The target is a bacterial nucleotidyl transferase of the AbiEii/AbiGii toxin family.

Target sequence: MLVMTADDMFAHKLTALYERFGKTNRDIYDVWFFLKNRFPINKAIVEQRSGMDFNDFAERCIQRLETVNNRKILDGIGDLLTASQRDWAKVNLRDETIALLKLRL

Starting binder sequence: MKYTVKEVYATDYGYRILLRDENNEGYVAKLRKDGSIDDLFADENIKDYDAAVAAAKKAVEEYKAQ

A model of the two together, with the target as the first chain:
Amino acid sequence: MLVMTADDMFAHKLTALYERFGKTNRDIYDVWFFLKNRFPINKAIVEQRSGMDFNDFAERCIQRLETVNNRKILDGIGDLLTASQRDWAKVNLRDETIALLKLRL
Amino acid sequence: MKYTVKEVYATDYGYRILLRDENNEGYVAKLRKDGSIDDLFADENIKDYDAAVAAAKKAVEEYKAQ
């Protein structure tokens, strides 16, 4: 069985962030993790799944991220994080994810 | 090393500055509201931390002046 490569996995996570937006913030955390660690993204997968150019899809993701309420960002991910990580996320996770995703455009 | 500023935006907590180096590698500087450096999000191999911080501070001053 083939192990999914990181760039393919990242593409699926970004797609999930958009498709499941509002159901869980876990996808935001996962996308942030791939972005923070500078993982490449398989843009062809994103384009195949979304039916649009990568930059257009990423901009739509950014628009959705801009609607996130930082006070509620821990919903669905708080158990994954230490107390200090939770404090960081309430202030930074949304905005850092947006900033890092913009660097990929 | 030269750093190109791609975007500056204000947050409730300060400023974030999107930078690229000459190899098109990206960084995010995080400045406090008073303009001091809070953090520079980069891999461990940033070649000129002081130049990146200086570019970010200059960019924030220009942003505030518009």

All structures and binding effects described here are predicted by computation, not measured in experiments.

The first mutant, p.Asp43Tyr, puts an aromatic ring in place of a binder loop aspartate that has no steady contact with the target. It ranks lower than the starting design, which remains the baseline. The mutant cannot be placed reliably on the target, so its contacts offer no explanation.

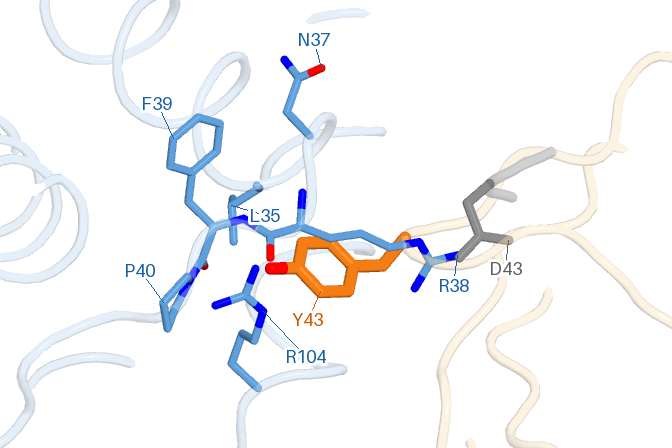
The p.Asp43Tyr mutant laid onto the earlier pose, with the old side chain gray, the new one orange, and target Leu35, Asn37, Arg38, Phe39, Pro40 and Arg104 blue. Throughout, dashed lines are the polar contacts of just the one model drawn; only those that persist from model to model count as bonds in the text.

On the binder's second strand, p.Arg16Tyr replaces an arginine that hydrogen-bonds to target Asn92 and rests against Asp95. The mutant is predicted to bind far more tightly and becomes the baseline. Tyr16 lies across target Asp95, Glu96 and Ala99 and hydrogen-bonds to Glu96. Binder Tyr9 gains contacts with target Asp95 and Ile98, while binder Leu18 and Val28 leave target Ala99. The small alanine probably leaves room for a ring to lie against the helix, with its hydroxyl reaching the glutamate.

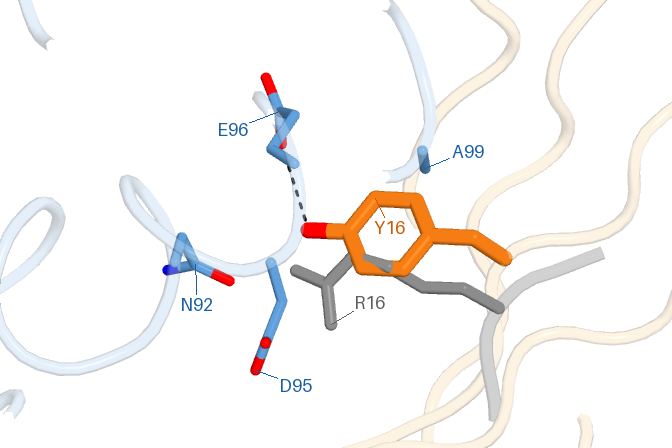
Binder p.Arg16Tyr beside target Asn92, Asp95, Glu96 and Ala99.

In this baseline, binder Asp43 grazes target Arg38, and p.Asp43Leu exchanges it for a nonpolar residue of similar shape. The mutation is predicted to impair binding severely. Leu43 finds no lasting partner on the target. Both leucine and tyrosine remove a negative charge, so a loose attraction to the arginine may be what is lost.

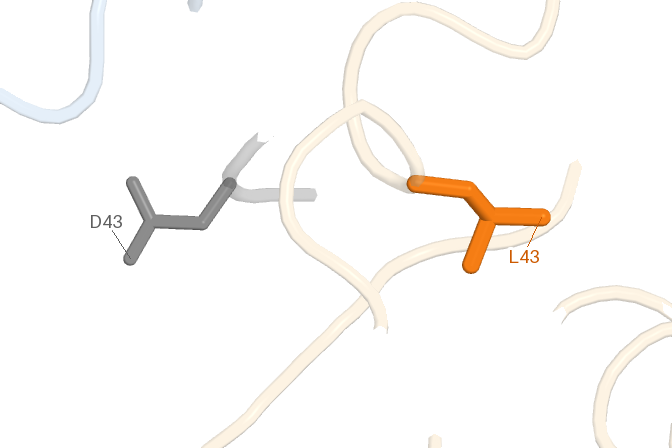
The p.Asp43Leu site, with the old binder laid onto the new pose and no target residue near enough to draw.

With p.Tyr16Met, a flexible side chain replaces the ring that covers target Asp95, Glu96 and Ala99. This mutant ranks lower. Met16 still touches Asp95 and Glu96 but lacks the hydrogen bond and the Ala99 contact. Binder Tyr9, Leu18 and Val28 return to target Ala99, and Tyr9 gives up its newer contacts. Tyrosine at position 16 thus seems to matter both directly and through its neighbors.

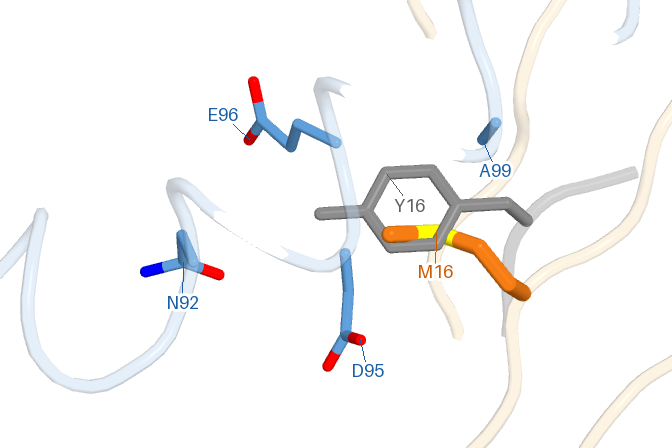
Binder p.Tyr16Met with target Asn92, Asp95, Glu96 and Ala99.

The double mutant p.Thr11Arg + p.Arg20Phe alters a first-strand threonine that leans on target Asp95 and a second-strand arginine that hydrogen-bonds to the backbone of target Leu103. It is predicted to bind more weakly. Arg11 forms salt bridges with target Glu66 and Asp95 but approaches the like charge of Arg94, and Phe20 makes no steady contact. Binder Tyr9 also loses its hold on target Asp95. These costs may outweigh the new salt bridges, though the pair does not show which mutation is responsible.

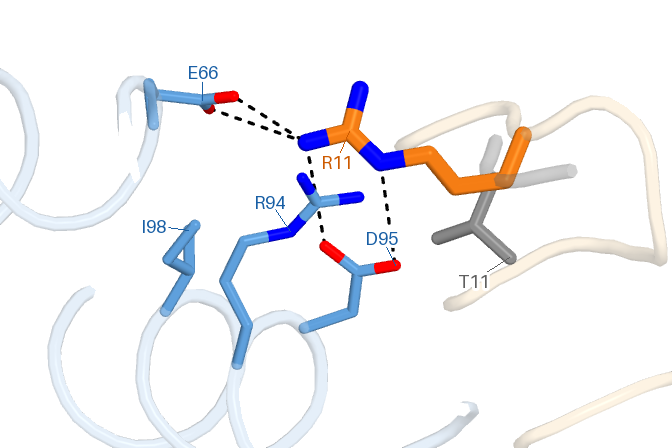
Binder p.Thr11Arg among target Glu66, Arg94, Asp95 and Ile98.

Binder Leu19, on the second strand, only brushes target Leu103, and p.Leu19Met makes it longer and unbranched. The mutant ranks far lower. No dependable bound arrangement emerges. So faint a contact cannot explain the loss, but the leucine may support the binder's own fold.

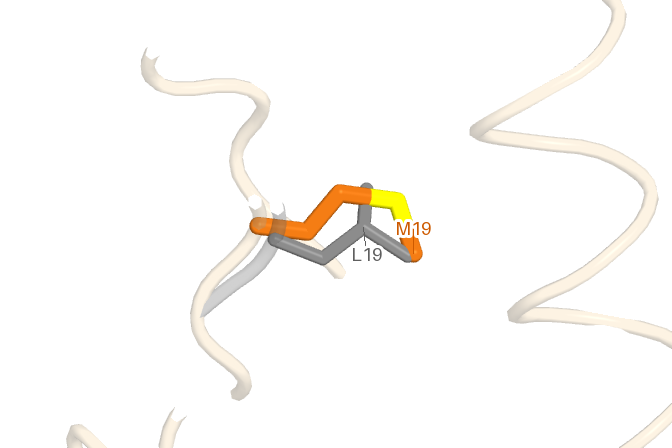
The p.Leu19Met mutant laid onto the earlier pose, with no target residue near enough to draw.

On the first strand, p.Tyr9Met replaces a tyrosine that hydrogen-bonds to target Asp95 and sits against Asp95 and Ile98. Predicted binding is essentially unchanged, and the baseline keeps Tyr9. Met9 touches target Asp95, Ile98 and Ala99, and binder Val28 also reaches that alanine. The added nonpolar contact plausibly offsets the missing hydrogen bond.

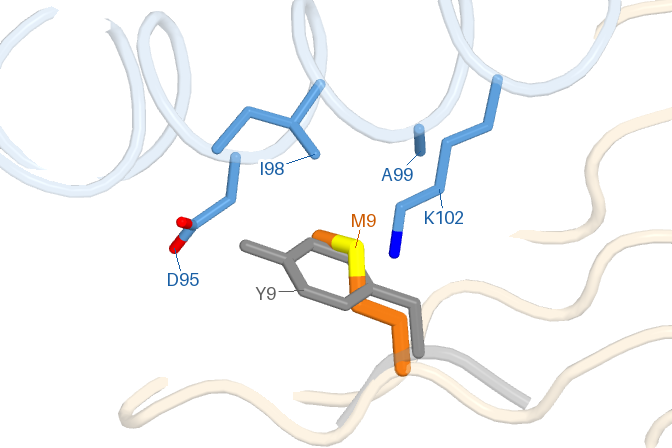
Binder p.Tyr9Met beside target Asp95, Ile98, Ala99 and Lys102.

The mutation p.Glu7Lys reverses the charge of a first-strand glutamate that lies along target Lys102 and forms a salt bridge with it. It is predicted to impair binding greatly. The binder's position becomes uncertain, most likely because an attraction has turned into repulsion between lysines.

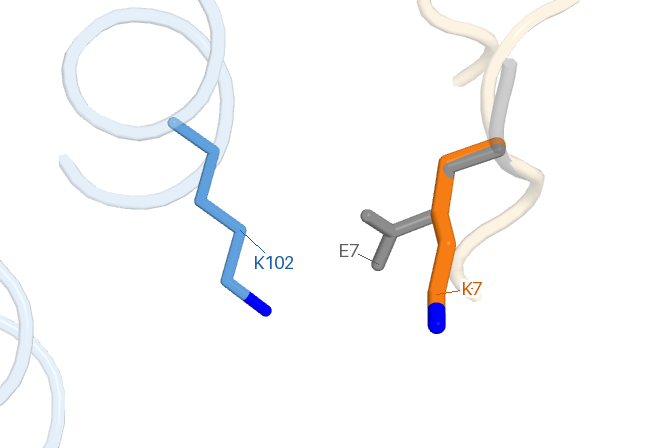
Binder p.Glu7Lys with target Lys102.

In p.Arg20Met, the arginine that hydrogen-bonds to the backbone of target Leu103 gives way to a long, uncharged side chain. The mutant is predicted to bind much more weakly, and it has no well-defined pose. Neither methionine nor the earlier phenylalanine can donate a side-chain hydrogen bond, which suggests that arginine's polar tip is what counts here.

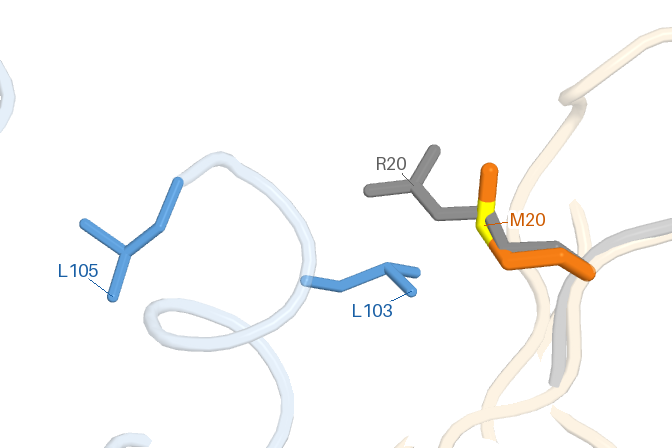
The p.Arg20Met mutant laid onto the earlier pose, near target Leu103 and Leu105.

The single mutation p.Thr11Tyr enlarges the threonine resting on target Asp95. This design ranks far below the baseline. Tyr11 keeps that contact and adds a hydrogen bond to target Asn92, so the contacts do not account for the drop. Taken with the arginine variant, the result may reflect a need for a compact, beta-branched residue, which suits a strand.

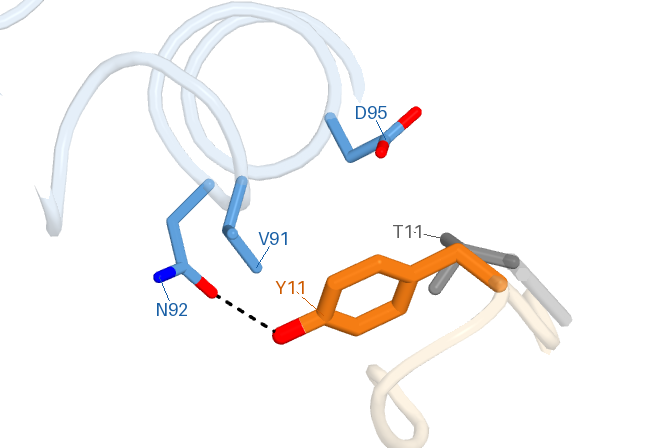
Binder p.Thr11Tyr beside target Val91, Asn92 and Asp95.

The pair p.Glu7Pro + p.Gly26Gln changes both the salt-bridge partner of target Lys102 and a third-strand glycine whose backbone hydrogen-bonds to target Arg38. Together they are predicted to impair binding severely, and the complex cannot be modelled with confidence. Proline removes the charge and may distort the strand, while glutamine may crowd the glycine's site, but their effects cannot be separated.

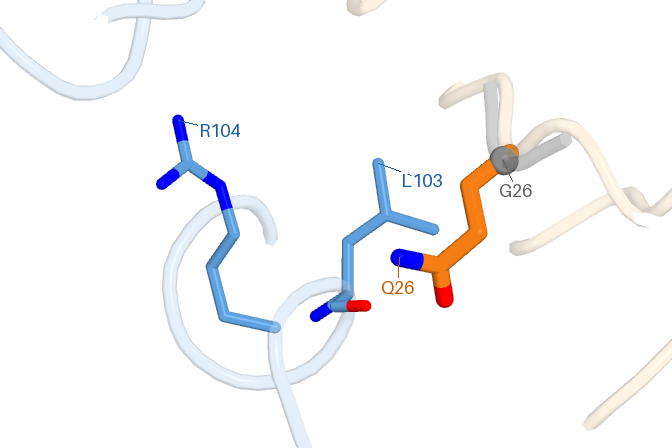
The p.Gly26Gln site, with the mutant laid onto the earlier pose near target Leu103 and Arg104.

With p.Gly26Tyr, only the glycine bonded to target Arg38 changes. The mutant ranks much lower. It finds no reliable placement on the target. Because the original bond uses the backbone, the likely problem is lack of room for a ring, or loss of a conformation that glycine adopts easily.

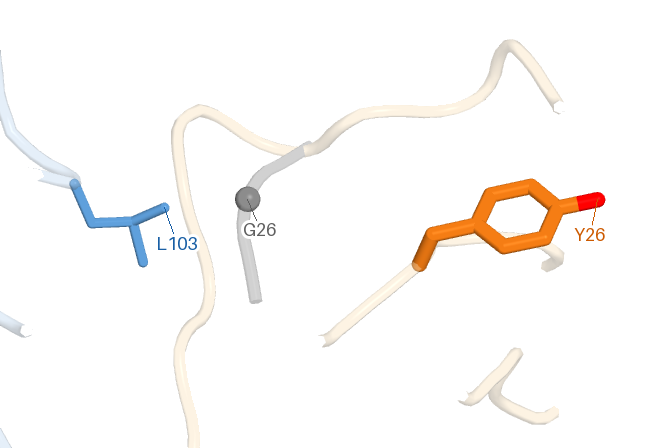
The p.Gly26Tyr mutant laid onto the earlier pose, near target Leu103.

The mutant p.Ile17Val + p.Ser36Thr trims a second-strand residue and adds a methyl group to a loop residue, neither in steady contact with the target. It is predicted to bind more tightly, and both mutations enter the baseline. The new residues do not engage the target either. A subtle adjustment of the binder's fold is possible, but neither mutation can be credited alone.

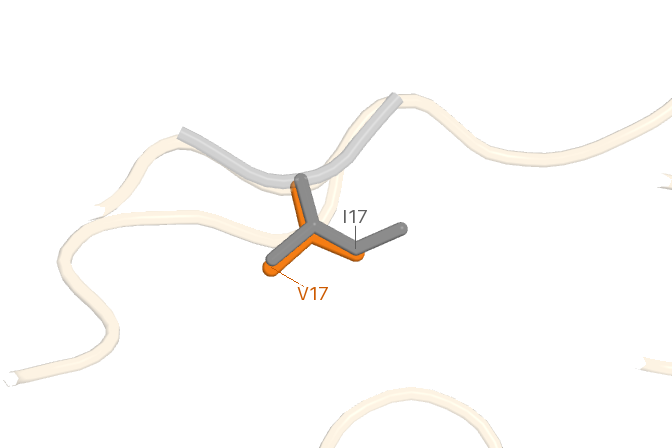
Binder p.Ile17Val, with no target residue near enough to draw.

On this new background, p.Asp43Leu again replaces the loop aspartate that skims target Arg38. The mutant ranks lower. Leu43 once more lacks a steady contact, and the repetition supports the inference that this loop prefers a polar, negatively charged residue.

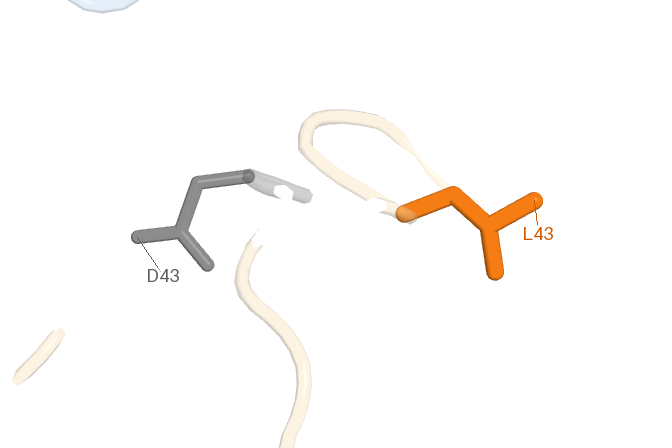
Binder p.Asp43Leu, with the old binder laid onto the new pose and no target residue within drawing range.

The mutation p.Tyr3Phe removes the hydroxyl from a binder loop residue that has no lasting target contact. It is predicted to improve binding and is carried forward. Phe3 also stays out of the interface, but binder Phe41 trades target Glu96 for Arg38 and Leu103, and binder Val28 leaves target Leu100. The benefit is probably indirect, since an arginine and a leucine generally suit the face of an aromatic ring better than a glutamate does.

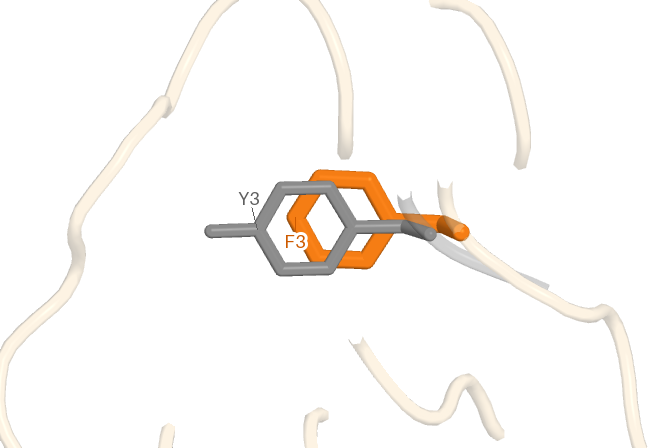
Binder p.Tyr3Phe, with no target residue near enough to draw.

On the third strand, p.Tyr27Leu substitutes a smaller, aliphatic side chain for a tyrosine in marginal contact with target Leu103. This mutant is predicted to bind far more weakly. Leu27 keeps the marginal contact, but binder Phe41 slips from target Arg38 and Leu103 back to Glu96. The tyrosine may brace the sheet in a way that positions Phe41.

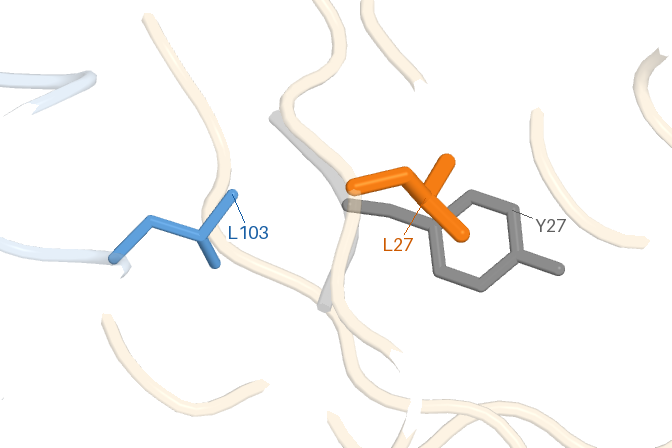
Binder p.Tyr27Leu near target Leu103.

In the current baseline, binder Gly26 merely grazes target Leu103, and p.Gly26Ser gives it a small polar side chain. The mutation is predicted to impair binding. Ser26 grazes the same residue, but binder Leu18 and Arg20 lose target Leu103, and binder Phe41 loses target Arg38. New contacts from binder Val28 to target Ala99 and from the backbone of binder Glu44 to target Arg38 apparently do not compensate. Even a small side chain here seems to unsettle this end of the interface.

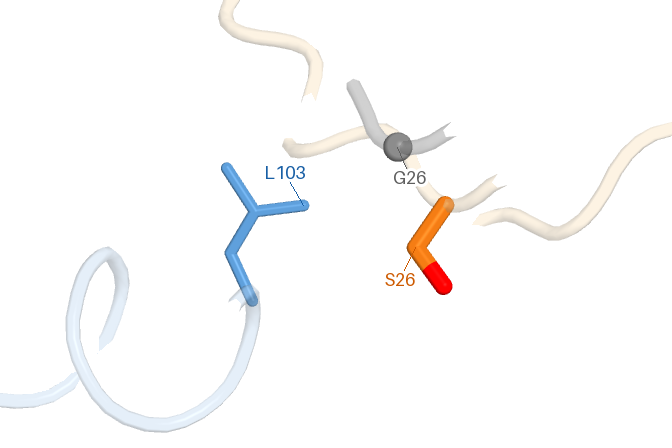
Binder p.Gly26Ser near target Leu103.

Applied to the same baseline, p.Tyr16Met removes the ring that spans target Asp95, Glu96 and Ala99 and hydrogen-bonds to Glu96. The mutant ranks far lower. Met16 retains only the packing against Asp95 and Glu96, and binder Tyr9 again loses contacts with target Asp95 and Ile98. Binder Leu18 and Val28 reach target Ala99, and binder Asp12 hydrogen-bonds to target Asn70, but these appear to be poor substitutes for the arrangement around tyrosine.

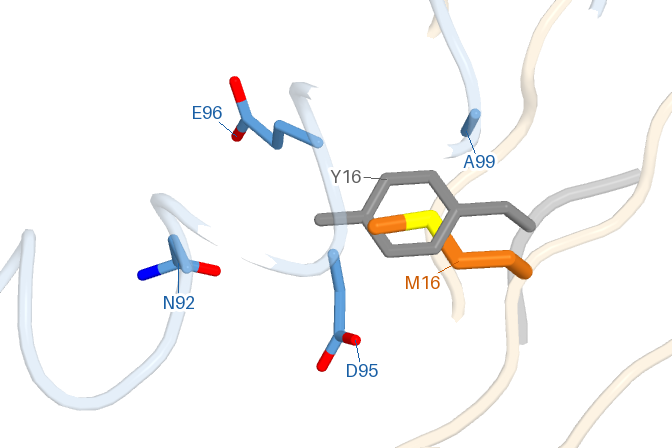
Binder p.Tyr16Met beside target Asn92, Asp95, Glu96 and Ala99.

The best design overall carries p.Tyr3Phe + p.Arg16Tyr + p.Ile17Val + p.Ser36Thr. It ranks far higher than the starting binder, and its interface is predicted with confidence.

Final binder sequence: MKFTVKEVYATDYGYYVLLRDENNEGYVAKLRKDGTIDDLFADENIKDYDAAVAAAKKAVEEYKAQ

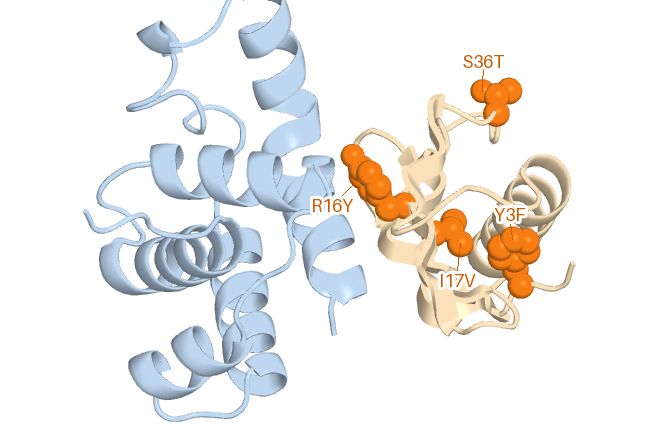
The whole final complex, with the target pale blue, the binder pale orange and the side chains that differ from the start as orange spheres.

Against this target, the predictions favor a binder sheet laid over the helical surface from target Val91 to Leu103. Binder position 16 does best with tyrosine, whose ring covers target Asp95, Glu96 and Ala99 while it hydrogen-bonds to Glu96. Binder position 9 accepts tyrosine or methionine against target Asp95 and Ile98. Further packing comes from binder Tyr13 on target Val91, binder Leu18 and Val28 on target Leu103, and binder Phe41 among target Lys36, Arg38, Leu100 and Leu103.

Around this patch, the predictions favor complementary polar groups, especially a glutamate at binder position 7 for target Lys102 and an arginine at binder position 20 for the backbone of target Leu103. In the final model, binder Lys30 also pairs with target Asn92 and Glu96, binder Asp39 with target Lys36, and the backbone of binder Ala42 with target Arg38, although no mutant tests these.

Away from the main contacts, the favored binder has Phe3 and the Val17 and Thr36 pair, and it keeps Leu19 and Tyr27. The predictions argue against bulky residues at binder position 11, a side chain at 26, a positive charge at 7, and hydrophobic replacements at 20 or 43.